Tuning a nanobody against YycF

The target is the transcriptional regulatory protein YycF from Paracoccus, possibly a single domain of it: MLDILMIEDEPNIAEAVRFILSREGWQVALHGDGLGGIEAIRGAKPRLVILDVMLPHRSGTEILAELRGDHDPSLAATPVLMLTARGQAGLEMPQADAVLAKPFANNDLRAMVRRMLV

The starting binder is a nanobody, numbered sequentially along its chain: QVQLQESGGGLVQPGGSLRLSCAASGRTSSSYIMGWFRQAPGKGREFVASILWSLGVADYTDSVKGRFTISRDNAKNTMYLQMNNLKPEDTATYYCAREDFRNDGDLNENAAHWGQGTQVTVSS

In silico complex, binder last:
Amino acid sequence: MLDILMIEDEPNIAEAVRFILSREGWQVALHGDGLGGIEAIRGAKPRLVILDVMLPHRSGTEILAELRGDHDPSLAATPVLMLTARGQAGLEMPQADAVLAKPFANNDLRAMVRRMLV
Amino acid sequence: QVQLQESGGGLVQPGGSLRLSCAASGRTSSSYIMGWFRQAPGKGREFVASILWSLGVADYTDSVKGRFTISRDNAKNTMYLQMNNLKPEDTATYYCAREDFRNDGDLNENAAHWGQGTQVTVSS
């Protein structure tokens, strides 16, 4: 079973996050577009989704809303960590399980993910 | 085959500085992680620092954060570890290691490539 699916369109951010989280031994898969994001979640059934708000074609908040409305209750309840830009720190995301602003420290990301995978 | 050669170890007083180098030779992939591990007598190898070669993103064990800086020089295919404010507990053999980052590669005690090690001794 996949531990983490990250949905992030900037490949450098995605690669850096995978680098940081892989030190913990977690398996991380990447999806690089808002298009196909919900299908990627349904197919992989990850333990945790890391979801950027700003994505091409479909925003992270749109993907999150679709996930929470999924007919499969276990899938709909998948833990989601939203990544936000610095200017969006005050944005409320009531359907997300956690929010982390970019830029973030390596240890803060690892600690957040560890708490969410428990 | 990847070959790793460390240099820069030595004897230094507490509070002192050293810079370790690890030159890589042989075939290279387009994406890899390099890093430093250390081993004190009677202990296992301990992760110290790593760097994602493509981006230069670094990571550190907590006990060295703020004192050690890992860096790389793409032109020389060489990794460095700048070690400042050295403490007696930093005394160890320091090894460089490299792992392919393509699919599920991570840098741990089972890395595919290791150097021979360089001794760092911090003593009065």

All structures and effects here come from comparing computer predictions, and none is measured.

Problem: Binder D59 in CDR2 rests against target F19 and R23, forms salt bridges with R23 and R110, and hydrogen-bonds to target N106. The backbone of binder N103 in CDR3 bonds to target R18. What does D59Y+N103Y do?

Solution: Predicted affinity decreases sharply, and the candidate has no reliable pose. Losing a negative charge between target arginines is a plausible cause, though the substitutions are not tested separately.

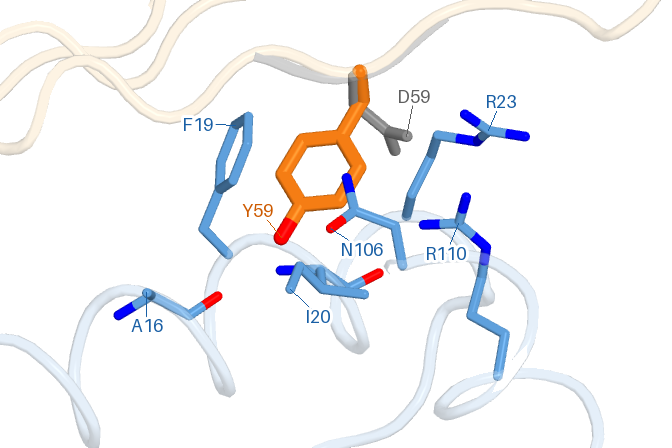
D59Y is overlaid on the earlier pose near target F19, R23 and R110, with the old side chain gray, the new one orange and target residues blue. Throughout, dashed lines are the polar contacts of just the one model drawn; only those that persist from model to model count as bonds in the text.

Problem: Binder F101 in CDR3 lies against target E15, R18 and F19, and its backbone bonds to R18. With binder D59 bridging the target arginines, how does D59G+F101N fare?

Solution: The predicted effect is strongly negative, and the binder cannot be placed with confidence. Glycine offers neither charge nor packing, so suspicion again falls on losing D59.

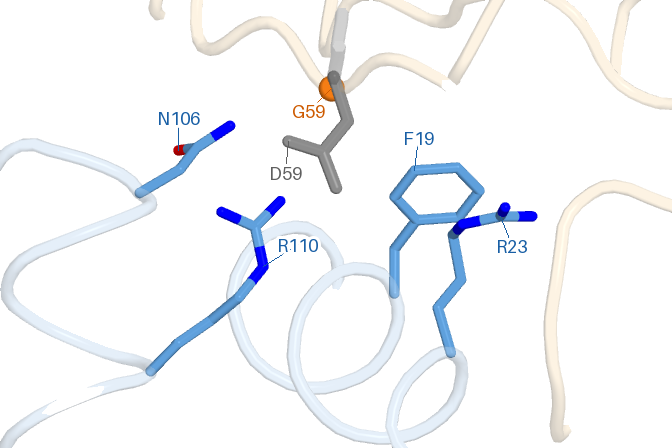
D59G is shown with target F19, R23, N106 and R110.

Problem: Binder F101 and N103 both reach target R18 through their backbones, and F101 also covers target E15 and F19. What follows from F101D+N103Y?

Solution: Predicted affinity is about unchanged, and the start remains the running best. Neither new residue keeps a steady contact, and binder S31 loses its hydrogen bond to target E15. The F101 ring appears dispensable here, which strengthens the case that the earlier losses stem from D59.

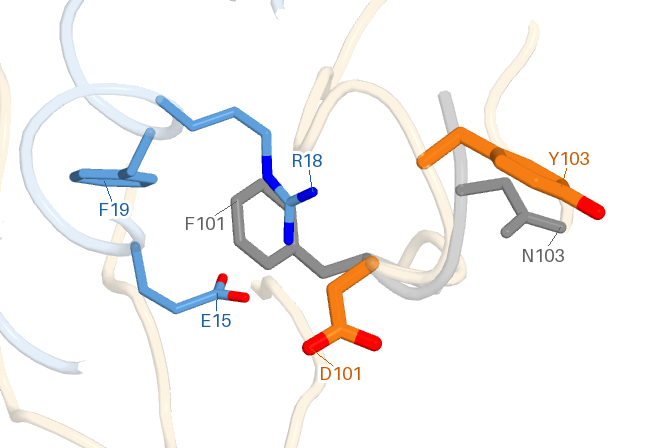
F101D+N103Y appears beside target E15, R18 and F19.

Problem: Binder I33 in CDR1 and V57 in CDR2 both press against target F19. What happens with I33S+V57H?

Solution: This pair is expected to reduce affinity greatly, and no dependable pose emerges. The aromatic ring of F19 probably prefers nonpolar neighbors, though either substitution could be responsible.

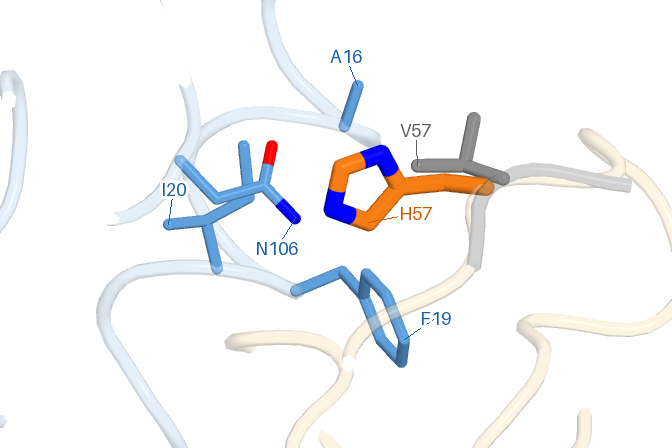
V57H is overlaid on the earlier pose near target A16, F19 and I20.

Problem: In the binder's CDR3, the R102 backbone bonds to target R18, while A112 has no steady target contact. What does R102E+A112P do?

Solution: Predicted affinity increases, making this the running best. E102 only grazes R18, and P112 makes no steady contact. Binder L55 gains packing with target A16, while binder D62 and N103 lose their bonds to target N107 and R18. The contacts do not explain the gain; glutamate may suit this arginine-rich surface, or proline may stiffen the loop.

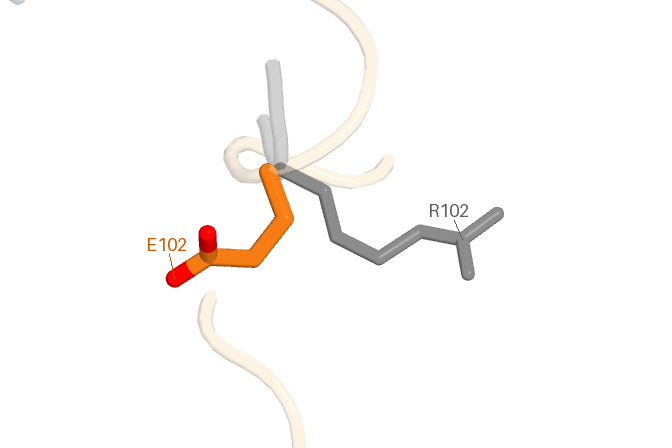
R102E is shown with no target residue near enough to draw.

Problem: Binder L52 in CDR2 sits against target E15 and F19, and binder G105 in CDR3 skims target R18, F19 and S22. How does L52D+G105S compare?

Solution: A large decrease in affinity is predicted, with no trustworthy pose. Aspartate would put a negative charge beside E15 and withdraw nonpolar cover from F19, although G105S may contribute too.

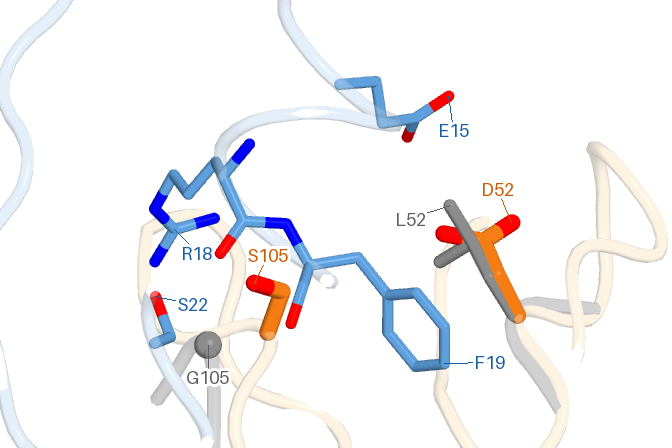
L52D+G105S is overlaid on the earlier pose near target E15, R18, F19 and S22.

Problem: Binder L55 in CDR2 touches target N12, E15 and A16, while binder D106 in CDR3 leans on target S22. What comes of L55S+D106S?

Solution: The predicted effect is roughly neutral, and the pair is not kept. S55 has no steady contact, but S106 meets target S22 and R23, and binder V57 reaches A16. The new packing may offset the loss, or L55 may matter little.

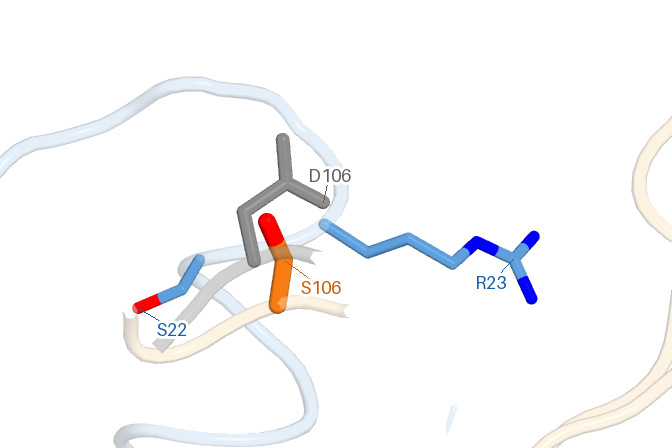
D106S is shown with target S22 and R23.

Problem: The backbone of binder A58 in CDR2 bonds to target N106, and binder F101 lies across target E15, R18 and F19. What does A58L+F101V do?

Solution: Predicted affinity falls steeply, leaving the pose uncertain. Since an earlier candidate tolerates losing F101, crowding by leucine next to binder D59 is a reasonable guess, but valine may also fit poorly.

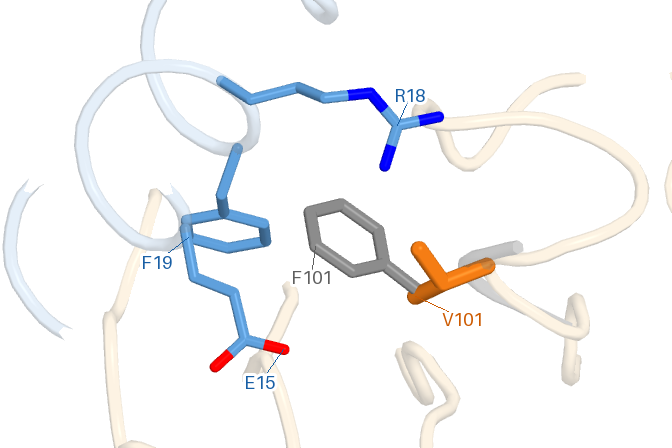
F101V is overlaid on the earlier pose near target E15, R18 and F19.

Problem: Binder D104 in CDR3 brushes target R18, and binder D106 rests on target S22. What is the effect of D104S+D106G?

Solution: Little change in affinity is expected, so the running best stands. The S104 backbone bonds to R18, while G106 scarcely reaches S22. Binder L55 leaves target A16, and binder K65 no longer sits near the like-charged target R110. These small gains and losses may cancel.

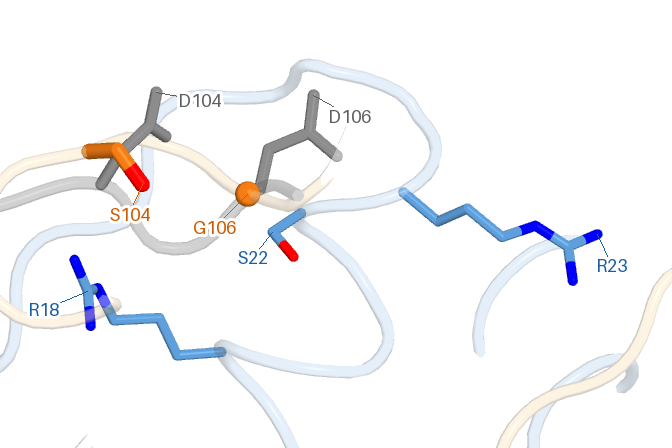
D104S+D106G appears with target R18, S22 and R23.

Problem: Binder I33 contacts target F19, and binder G105 lightly touches target R18, F19 and S22. How does I33L+G105S fare?

Solution: The predicted effect is negative. L33 still meets F19, and S105 hydrogen-bonds to R18. Target R23 gains a salt bridge with binder D106 but loses its packing and salt bridge with binder D59 and its bond to the binder's Y60 backbone. This rearrangement may contribute, as may a poorer fit around F19.

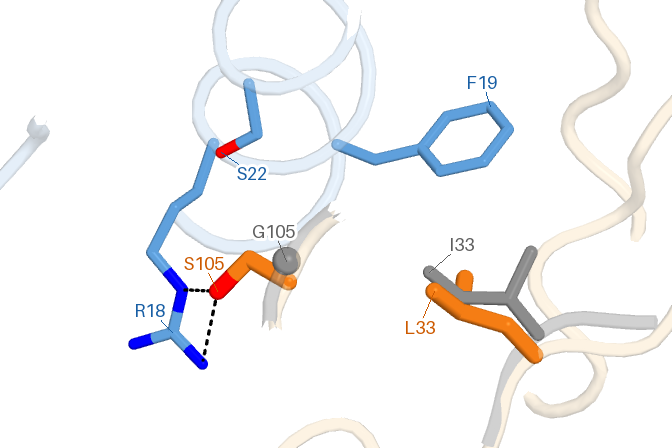
I33L+G105S is shown with target R18, F19 and S22.

Problem: Binder L55 lies along target N12, E15 and A16, while binder D59 pairs with target R23 and R110. What happens with L55E+D59G?

Solution: Affinity is predicted to drop greatly, and no confident placement results. Every candidate that replaces D59 shares this fate, suggesting that it anchors the interface. Repulsion between binder E55 and target E15 could add to the cost.

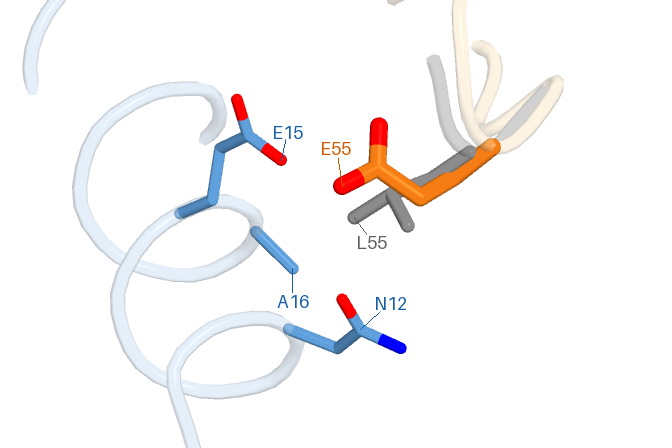
L55E is overlaid on the earlier pose near target N12, E15 and A16.

Problem: Binder V57 touches target F19, and binder D104 just reaches target R18. What does V57L+D104S bring?

Solution: Predicted affinity holds about level, and neither substitution is carried forward. L57 spreads over target A16, F19 and I20, while S104 grazes R18. Target R23 again trades its polar links to binder D59 and Y60 for a salt bridge with binder D106, so that trade alone need not be costly. Broader nonpolar packing may compensate.

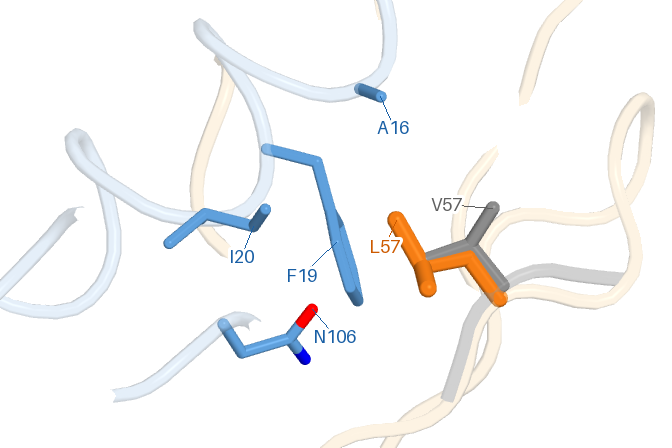
V57L is shown among target A16, F19, I20 and N106.

Problem: Binder G105 skims target R18, F19 and S22, and binder D106 sits against S22. What results from G105D+D106G?

Solution: This candidate is expected to enhance affinity and becomes the running best. D105 has no steady contact, and G106 hardly touches S22. However, binder D104 now forms a salt bridge with target R18, binder F101 reaches S22, and binder D62 regains target N107. D106G also appears in a neutral candidate, so the benefit may come from G105D or the combination reshaping the loop.

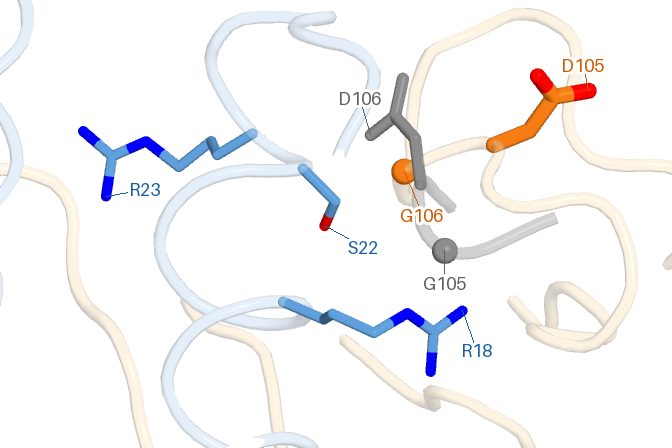
G105D+D106G appears with target R18, S22 and R23.

Problem: Binder L55 now rests on target N12, and binder D104 pairs with target R18. How does L55S+D104W compare?

Solution: The predicted effect is large and negative. S55 has no steady contact, W104 lies against target R18, V28 and A29, and binder F101 leaves target S22. Because L55S is tolerated in an earlier pairing, tryptophan is the likelier cause, through its bulk or the lost salt bridge.

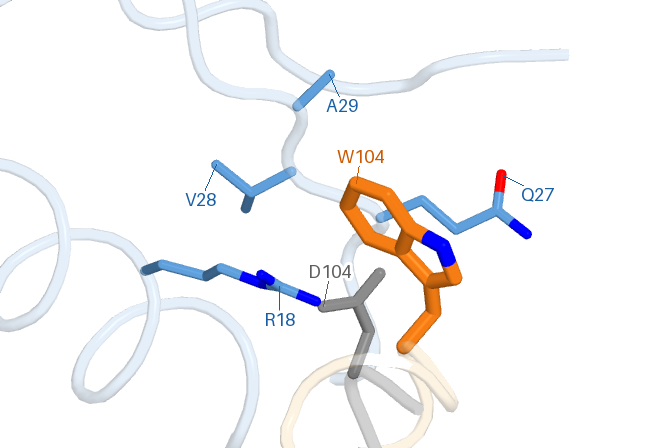
D104W is shown with target R18, Q27, V28 and A29.

Problem: Binder D104 holds its salt bridge with target R18, while binder G106 only brushes target S22. What does D104G+G106N do?

Solution: The predicted effect is positive, giving a new running best. G104 lightly touches R18 and S22, and binder F101 leaves S22. Binder N106 hydrogen-bonds to S22 and the target's F19 backbone, and nestles against target S22 and R23. Its neutral amide can both donate and accept hydrogen bonds, and glycine may help the loop position it. The R18 salt bridge appears expendable, pointing to bulk as the trouble with W104.

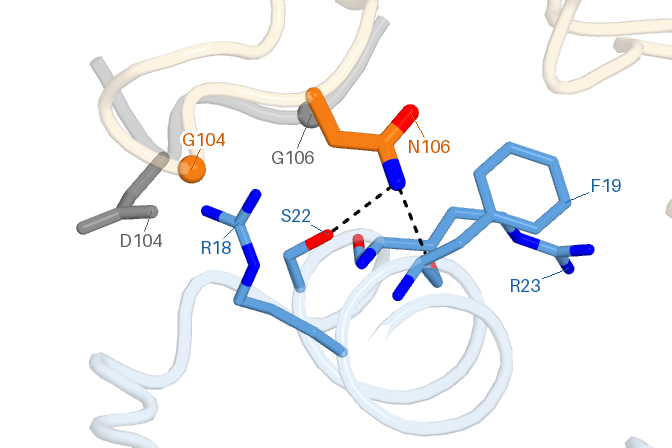
D104G+G106N appears with target R18, F19, S22 and R23.

The best design overall carries R102E+D104G+G105D+D106N+A112P, all in CDR3. Its modelled interface is confident, and its predicted affinity is far above that of the start.

Its sequence is: QVQLQESGGGLVQPGGSLRLSCAASGRTSSSYIMGWFRQAPGKGREFVASILWSLGVADYTDSVKGRFTISRDNAKNTMYLQMNNLKPEDTATYYCAREDFENGDNLNENAPHWGQGTQVTVSS

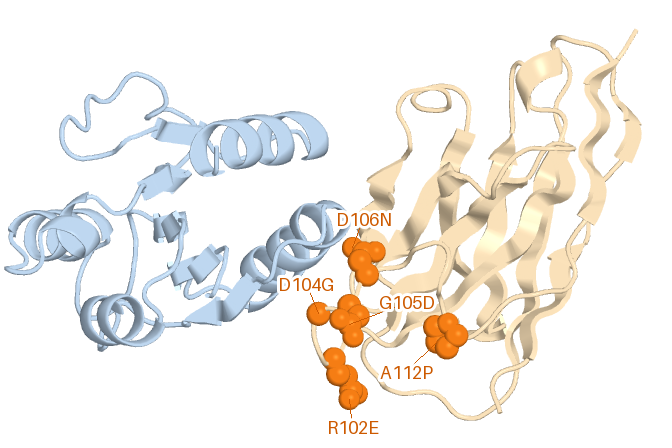
The final complex shows the target in pale blue and the binder in pale orange, with side chains that differ from the start as orange spheres.

For this helical face of YycF, the predictions favor an aspartate at binder position 59, paired with target R23 and R110. They also favor keeping the binder's nonpolar I33, L52 and V57 around target F19, with leucine tolerated at 57. In support, binder F47 and the Y60 backbone meet target R23, while the binder's A58 backbone, D62 and S31 bond to target N106, N107 and E15, respectively.

In CDR3, the favored combination is asparagine at 106 beside target S22, glycine at 104, acidic residues at 102 and 105, and proline at 112. These arrive in pairs, so none earns sole credit. Binder L55 and F101 touch the target but can be replaced in some combinations. The predictions argue against removing binder D59, making the nonpolar residues around target F19 polar, placing acids at binder 52 or 55 beside target E15, and putting a bulky ring at binder 104.